# A nanobody against single-stranded DNA-binding protein 2

Our starting design is a nanobody that lays its three CDR loops across the strands and neighbouring loops of its target, the SSB domain of single-stranded DNA-binding protein 2 from Chlorobaculum tepidum. Every structure and binding outcome here is computed, and none comes from an assay.

The target: INSVIIAGNLTKDPVFRQTNSGGTPVVNFSIACNRRFRDSNHQWQEDVCYVGVVAWNKLAESCRDNLRKSSAVLVDGELQSRTWKAQDGTSRTVVEIKARRIQFLN

The starting nanobody: EVQLVESGGGVVQPGGSLRLSCAASGFGDGILNMYWYRQAAGIERELIASIGIGGITRYVDSVKGRFTISRDNSENTMYLQMNSLRAEDTGLYYCATYYVTDDGLRKVWGQGTLVTVSS

Numbering runs sequentially along each chain, without an antibody scheme. In CDR1, D29 forms a salt bridge with target K12, and N33 hydrogen-bonds to target N34. In CDR2, S50 hydrogen-bonds to target E46, while I53 rests against target N9, T11 and S70. In CDR3, V100 and L105 lean on target Y50, and D103 pairs with target R92.

Each round alters the best design so far, which we call the template.

## The patch around target T11 and N34

When I31E/V100F is introduced, predicted binding declines. Binder I31 had a backbone hydrogen bond to target T11 and lay against K69, while V100 touched target Y50. The variant cannot be placed reliably, so we cannot tell whether the new charge or the larger ring is responsible.

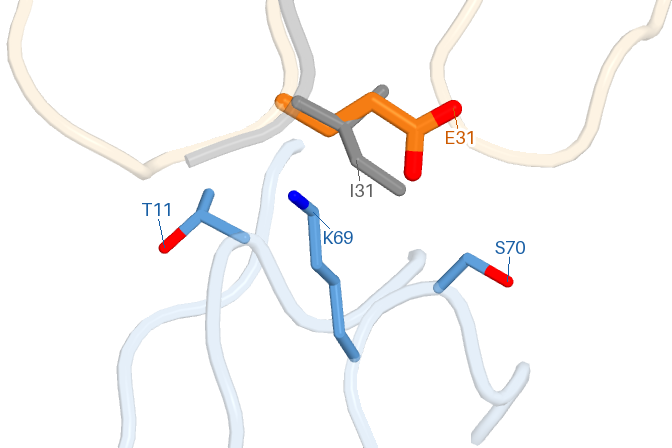
I31E beside target T11, K69 and S70, with the old side chain gray, the new one orange and target residues blue. The close-ups each come from a single predicted structure, whose polar contacts are dashed; some don't hold up in repeat predictions, and the text doesn't count them.

For G30W/I53N/D102E, predicted affinity falls far below the template's. Binder G30 only grazed the target and D102 had no lasting contact, whereas I53 was seated against target N9, T11 and S70. Losing that hydrophobic side chain is a plausible cause, but the changes come together and the new pose is uncertain.

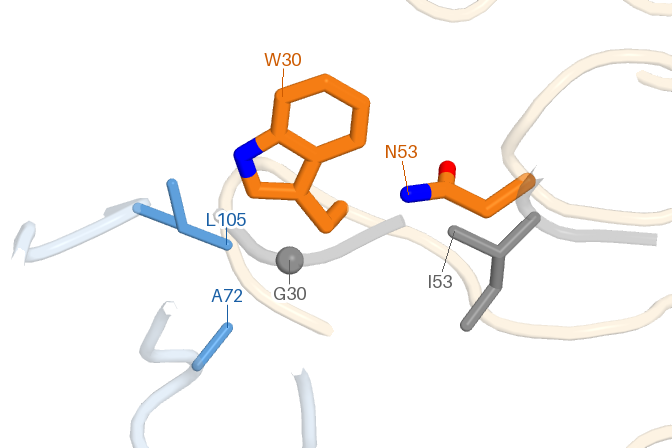
I53N and G30W near target A72 and L105, with the old binder laid onto the new pose.

Once N33V is introduced, the nanobody probably becomes a weaker binder in the prediction. Valine touches target V48 but cannot keep asparagine's hydrogen bond to target N34, which may be the more valuable contact. Binder D29 also switches its salt bridge from target K12 to K69.

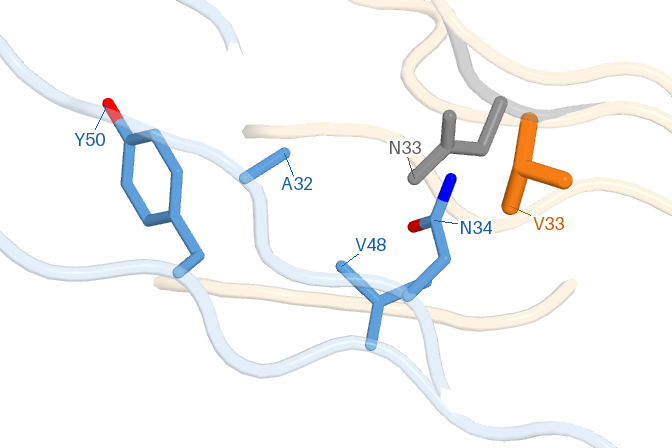
N33V among target A32, N34, V48 and Y50.

If we build in S50Y, the target is expected to find much the same partner. The tyrosine trades serine's hydrogen bond to target E46 for one to N34, while still lying against E46. Binder R58 gains a salt bridge and D29 loses its own, so the exchanges may cancel.

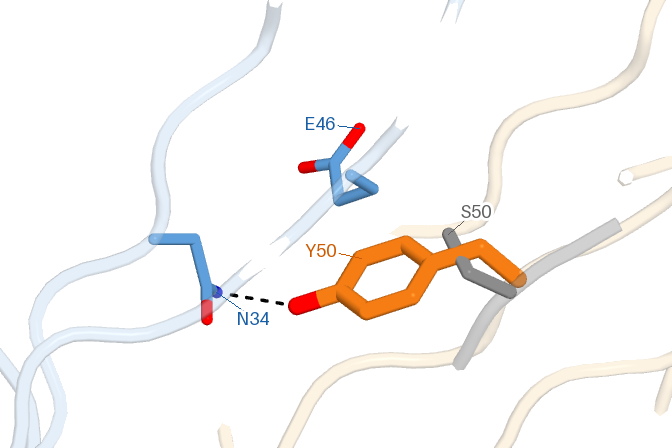
S50Y with target N34 and E46.

The predicted outcome of I53Q is a large loss of binding. No dependable pose emerges, but this time position 53 changes alone. Its target neighbours N9, T11 and S70 are polar, yet we can infer that they suit a branched hydrocarbon better than a flexible amide, which is costly to strip of water.

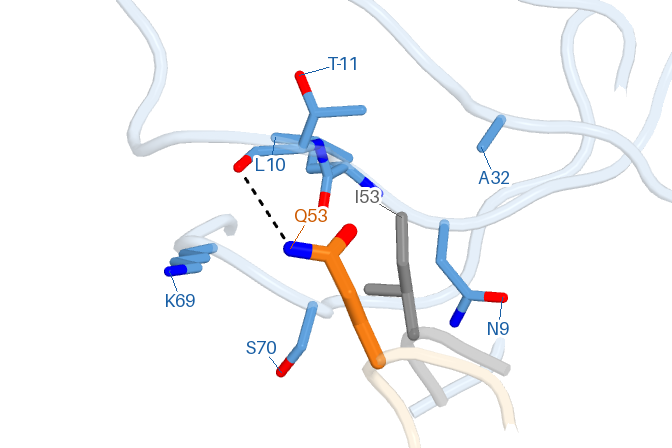
I53Q amid target N9, T11, K69 and S70.

For G52L, the computation gives tighter binding. Glycine made no stable contact from this CDR2 position, and leucine now reaches target N34, plausibly filling unused space. Framework E44 also gains a hydrogen bond to target N41, and binder R58 is no longer close to the like-charged target R36. The G52L variant replaces the starting design as our template.

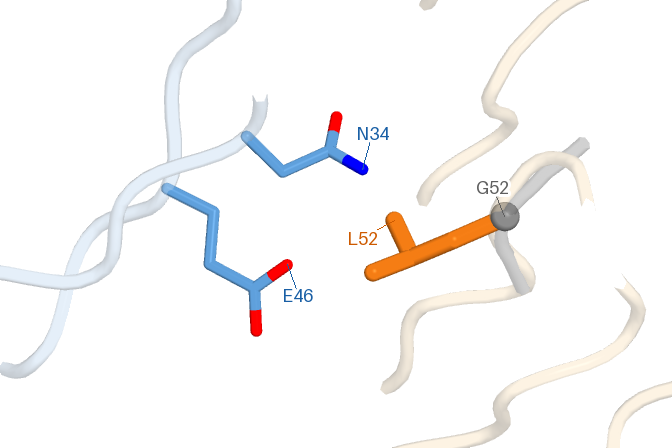
G52L next to target N34 and E46.

## CDR1 and the strand carrying target E46 to Y50

When Y35H enters this template, modelled binding declines. Histidine keeps tyrosine's contact with target E46 and adds a hydrogen bond to it, and binder Y37 bonds there too. However, binder D29 loses its links to target K12 and K69, and I31 its backbone bond to target T11. The local gain seems to cost more elsewhere in CDR1.

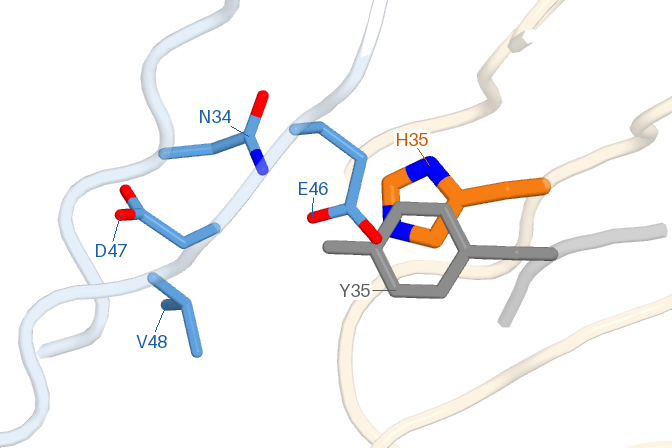
Y35H facing target N34, E46, D47 and V48.

With G30N/L32I, predicted affinity stands slightly above the template's. Both original residues only brushed the target. Now the amide of N30 hydrogen-bonds to target K12, and I32 settles against target T11. Between them, binder I31 loses its hold on target T11, K69 and S70, which may limit the gain. We carry both changes forward.

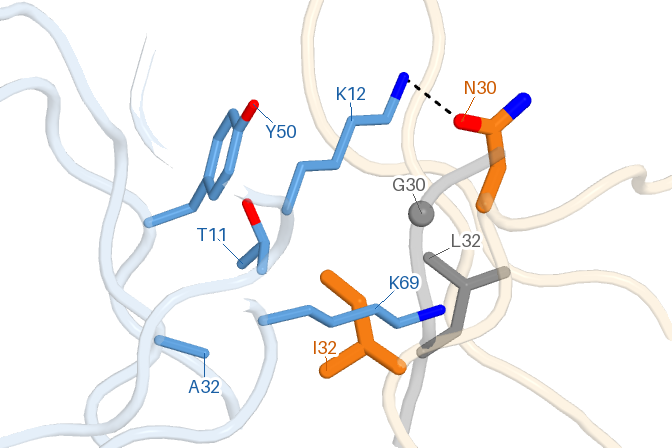
G30N and L32I with target T11, K12, Y50 and K69.

Once L105P is made, the binder is predicted to be neither tighter nor weaker. Proline covers target V48 and Y50 as leucine did, suggesting that a compact nonpolar residue suffices here. The template keeps L105.

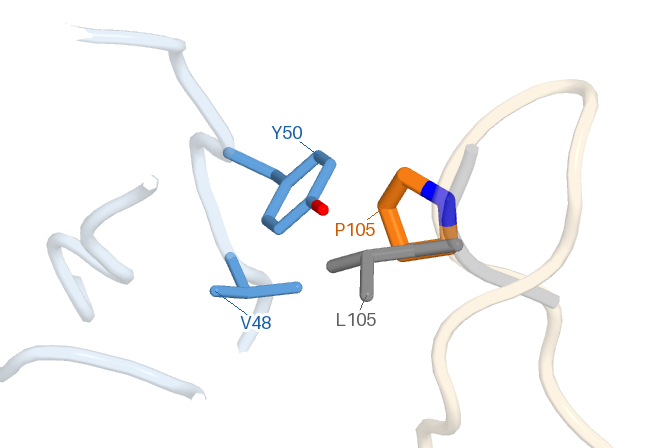
L105P beside target V48 and Y50.

If N33G is built in, the target is predicted to find a looser partner. Glycine gives up the hydrogen bond to target N34, and although binder Y35 picks one up, that apparently does not compensate. As with valine, the result points to the worth of this asparagine.

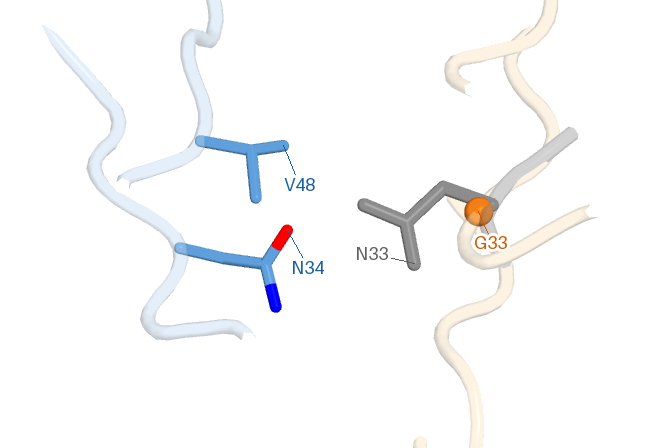
N33G near target N34 and V48.

## CDR3 and the surface around target W84

The modelled outcome of G104I is a slight improvement in binding, and it joins the template. Glycine skimmed target Y50, while isoleucine has no persistent contact of its own. Binder D103 gains a hydrogen bond to target Y50, and framework L47 meets target W44, so the benefit may be indirect, perhaps through the loop's shape.

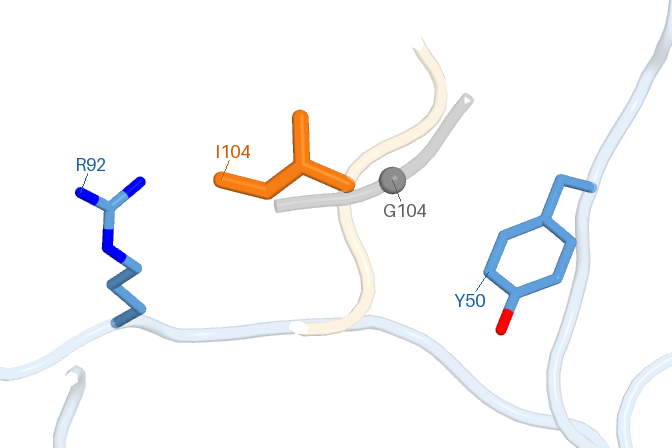
G104I with target Y50 and R92.

For D103Y, computed binding is essentially unaltered. The aspartate's hydrogen bond to target Y50 gives way to a ring lying against target W84, and binder D102 engages target W84 and R92. Meanwhile framework L47 and V60 leave target W44, possibly offsetting those gains. The template stays as it is.

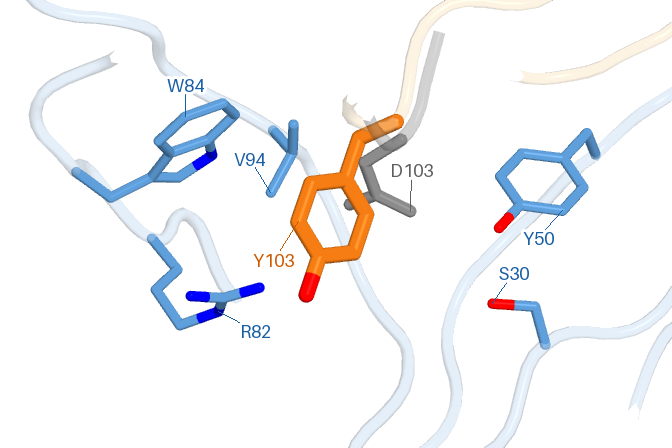
D103Y among target Y50, R82, W84 and V94.

When D103Q/I104F goes into the template, predicted binding drops. Q103 touches target W84 and V94 in place of the hydrogen bond to Y50, and F104 finds target R92. Binder D29 loses its backbone bond to target K69, but the contacts do not clearly explain the decline.

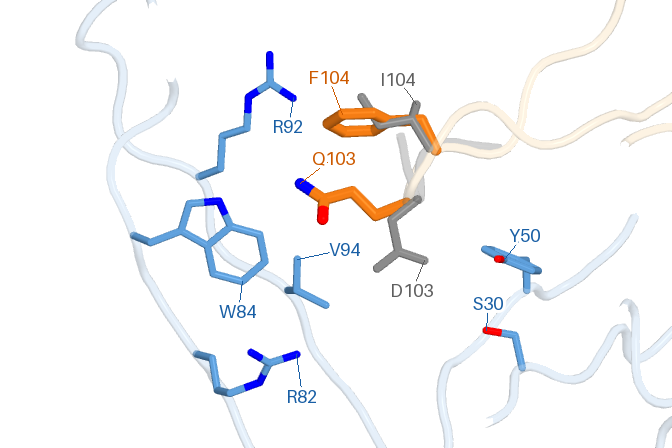
D103Q and I104F with target Y50, W84, R92 and V94.

## CDR2 and its neighbours at target N34 and N9

With N33G/L52G, expected affinity is diminished relative to the template. Both side chains engaged target N34, and neither glycine holds a contact. Hydrogen bonds from binder N30 to target K12 and from S50 to target E46 also disappear. This agrees with what each position showed separately.

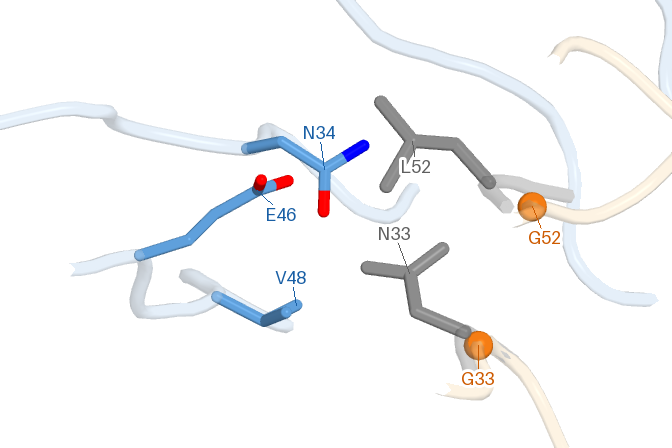
N33G and L52G around target N34, E46 and V48.

Once I53L is in place, the nanobody is modelled to bind about as tightly as before. Leucine keeps the contacts with target N9 and T11 and also reaches S70. Set beside the asparagine and glutamine variants, this suggests that hydrophobic character matters more than exact branching. We keep I53.

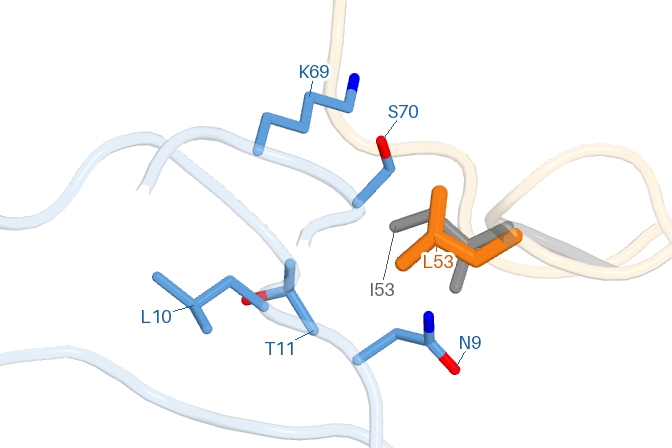
I53L beside target N9, T11 and S70.

## CDR3 along target V48 and Y50

If we introduce V100L/D102F, the target is expected to hold the binder more loosely. L100 retains valine's contact with target Y50 and extends to T11, while F102, like the aspartate before it, finds no regular partner. Binder N30 loses its hydrogen bond to target K12, which may contribute, though we cannot assign that to either change.

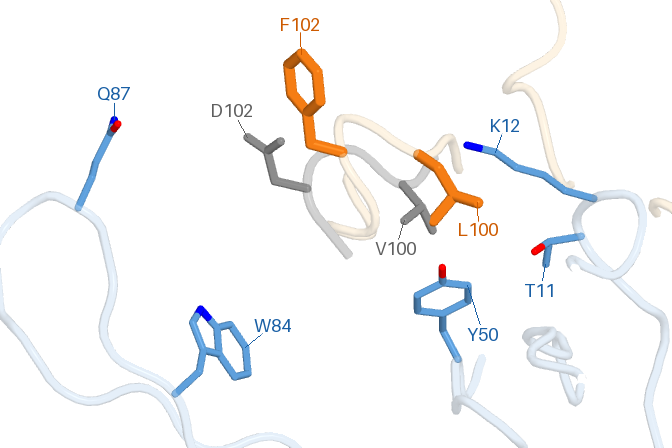
V100L and D102F with target T11, K12, Y50 and W84.

The predicted outcome of Y98H/D103Y/L105V is improved binding, and this becomes the template. H98 stays on target V48 but leaves D47, and V105 stays on target Y50 but leaves V48. Y103 exchanges the hydrogen bond to target Y50 for contact with W84 and V94, while binder I32 shifts from target T11 to V48. D103Y alone was about neutral, so the smaller residues at 98 and 105 may help the tyrosine settle, or may bring a benefit of their own.

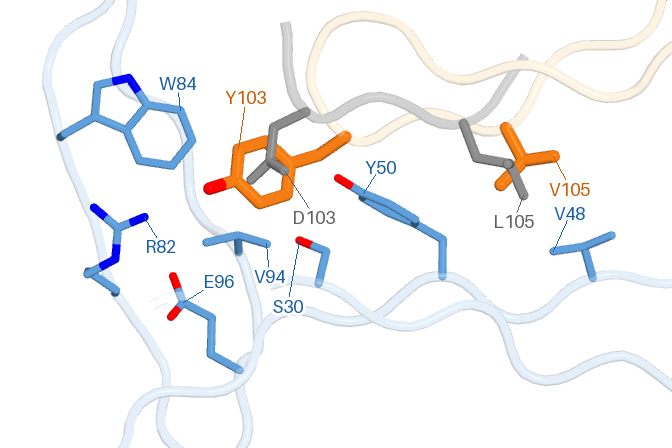
D103Y and L105V with target V48, Y50, W84 and V94.

## The whole interface

That last template is the best design overall, carrying G30N/L32I/G52L/Y98H/D103Y/G104I/L105V. It is predicted to bind far better than the starting design, with moderate confidence in the modelled interface.

The final nanobody: EVQLVESGGGVVQPGGSLRLSCAASGFGDNIINMYWYRQAAGIERELIASILIGGITRYVDSVKGRFTISRDNSENTMYLQMNSLRAEDTGLYYCATHYVTDYIVRKVWGQGTLVTVSS

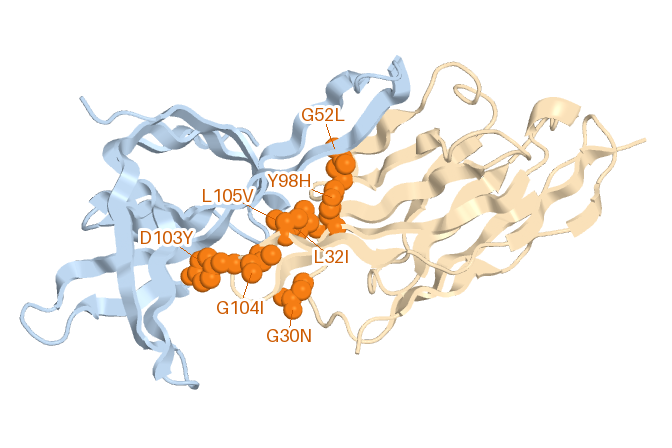
The final complex, with the target pale blue, the binder pale orange and side chains that differ from the start as orange spheres.

So what does this target want? Around target N34, the predictions favor a hydrogen-bonding asparagine at binder position 33 and a leucine at 52. Next door, they favor isoleucine or leucine at 53, facing target N9. The best design meets target K12 with D29 and N30, and target E46 with Y35, S50 and R58, so each charge has both an opposite charge and a hydrogen-bonding partner.

In CDR3, the predictions favor a combination: modest side chains at 98, 100 and 105 over target V48 and Y50, and an aromatic ring at 103 against target W84 and V94. Isoleucine at 104 has a slight edge over glycine.

They argue most strongly against a polar amide at binder position 53, and also against removing the side chains at 33 and 52 or placing histidine at 35. Both variants that enlarge V100 fare worse, although neither tests it alone. And since a new contact often arrives at the expense of a distant one, we have to judge each change across the whole interface.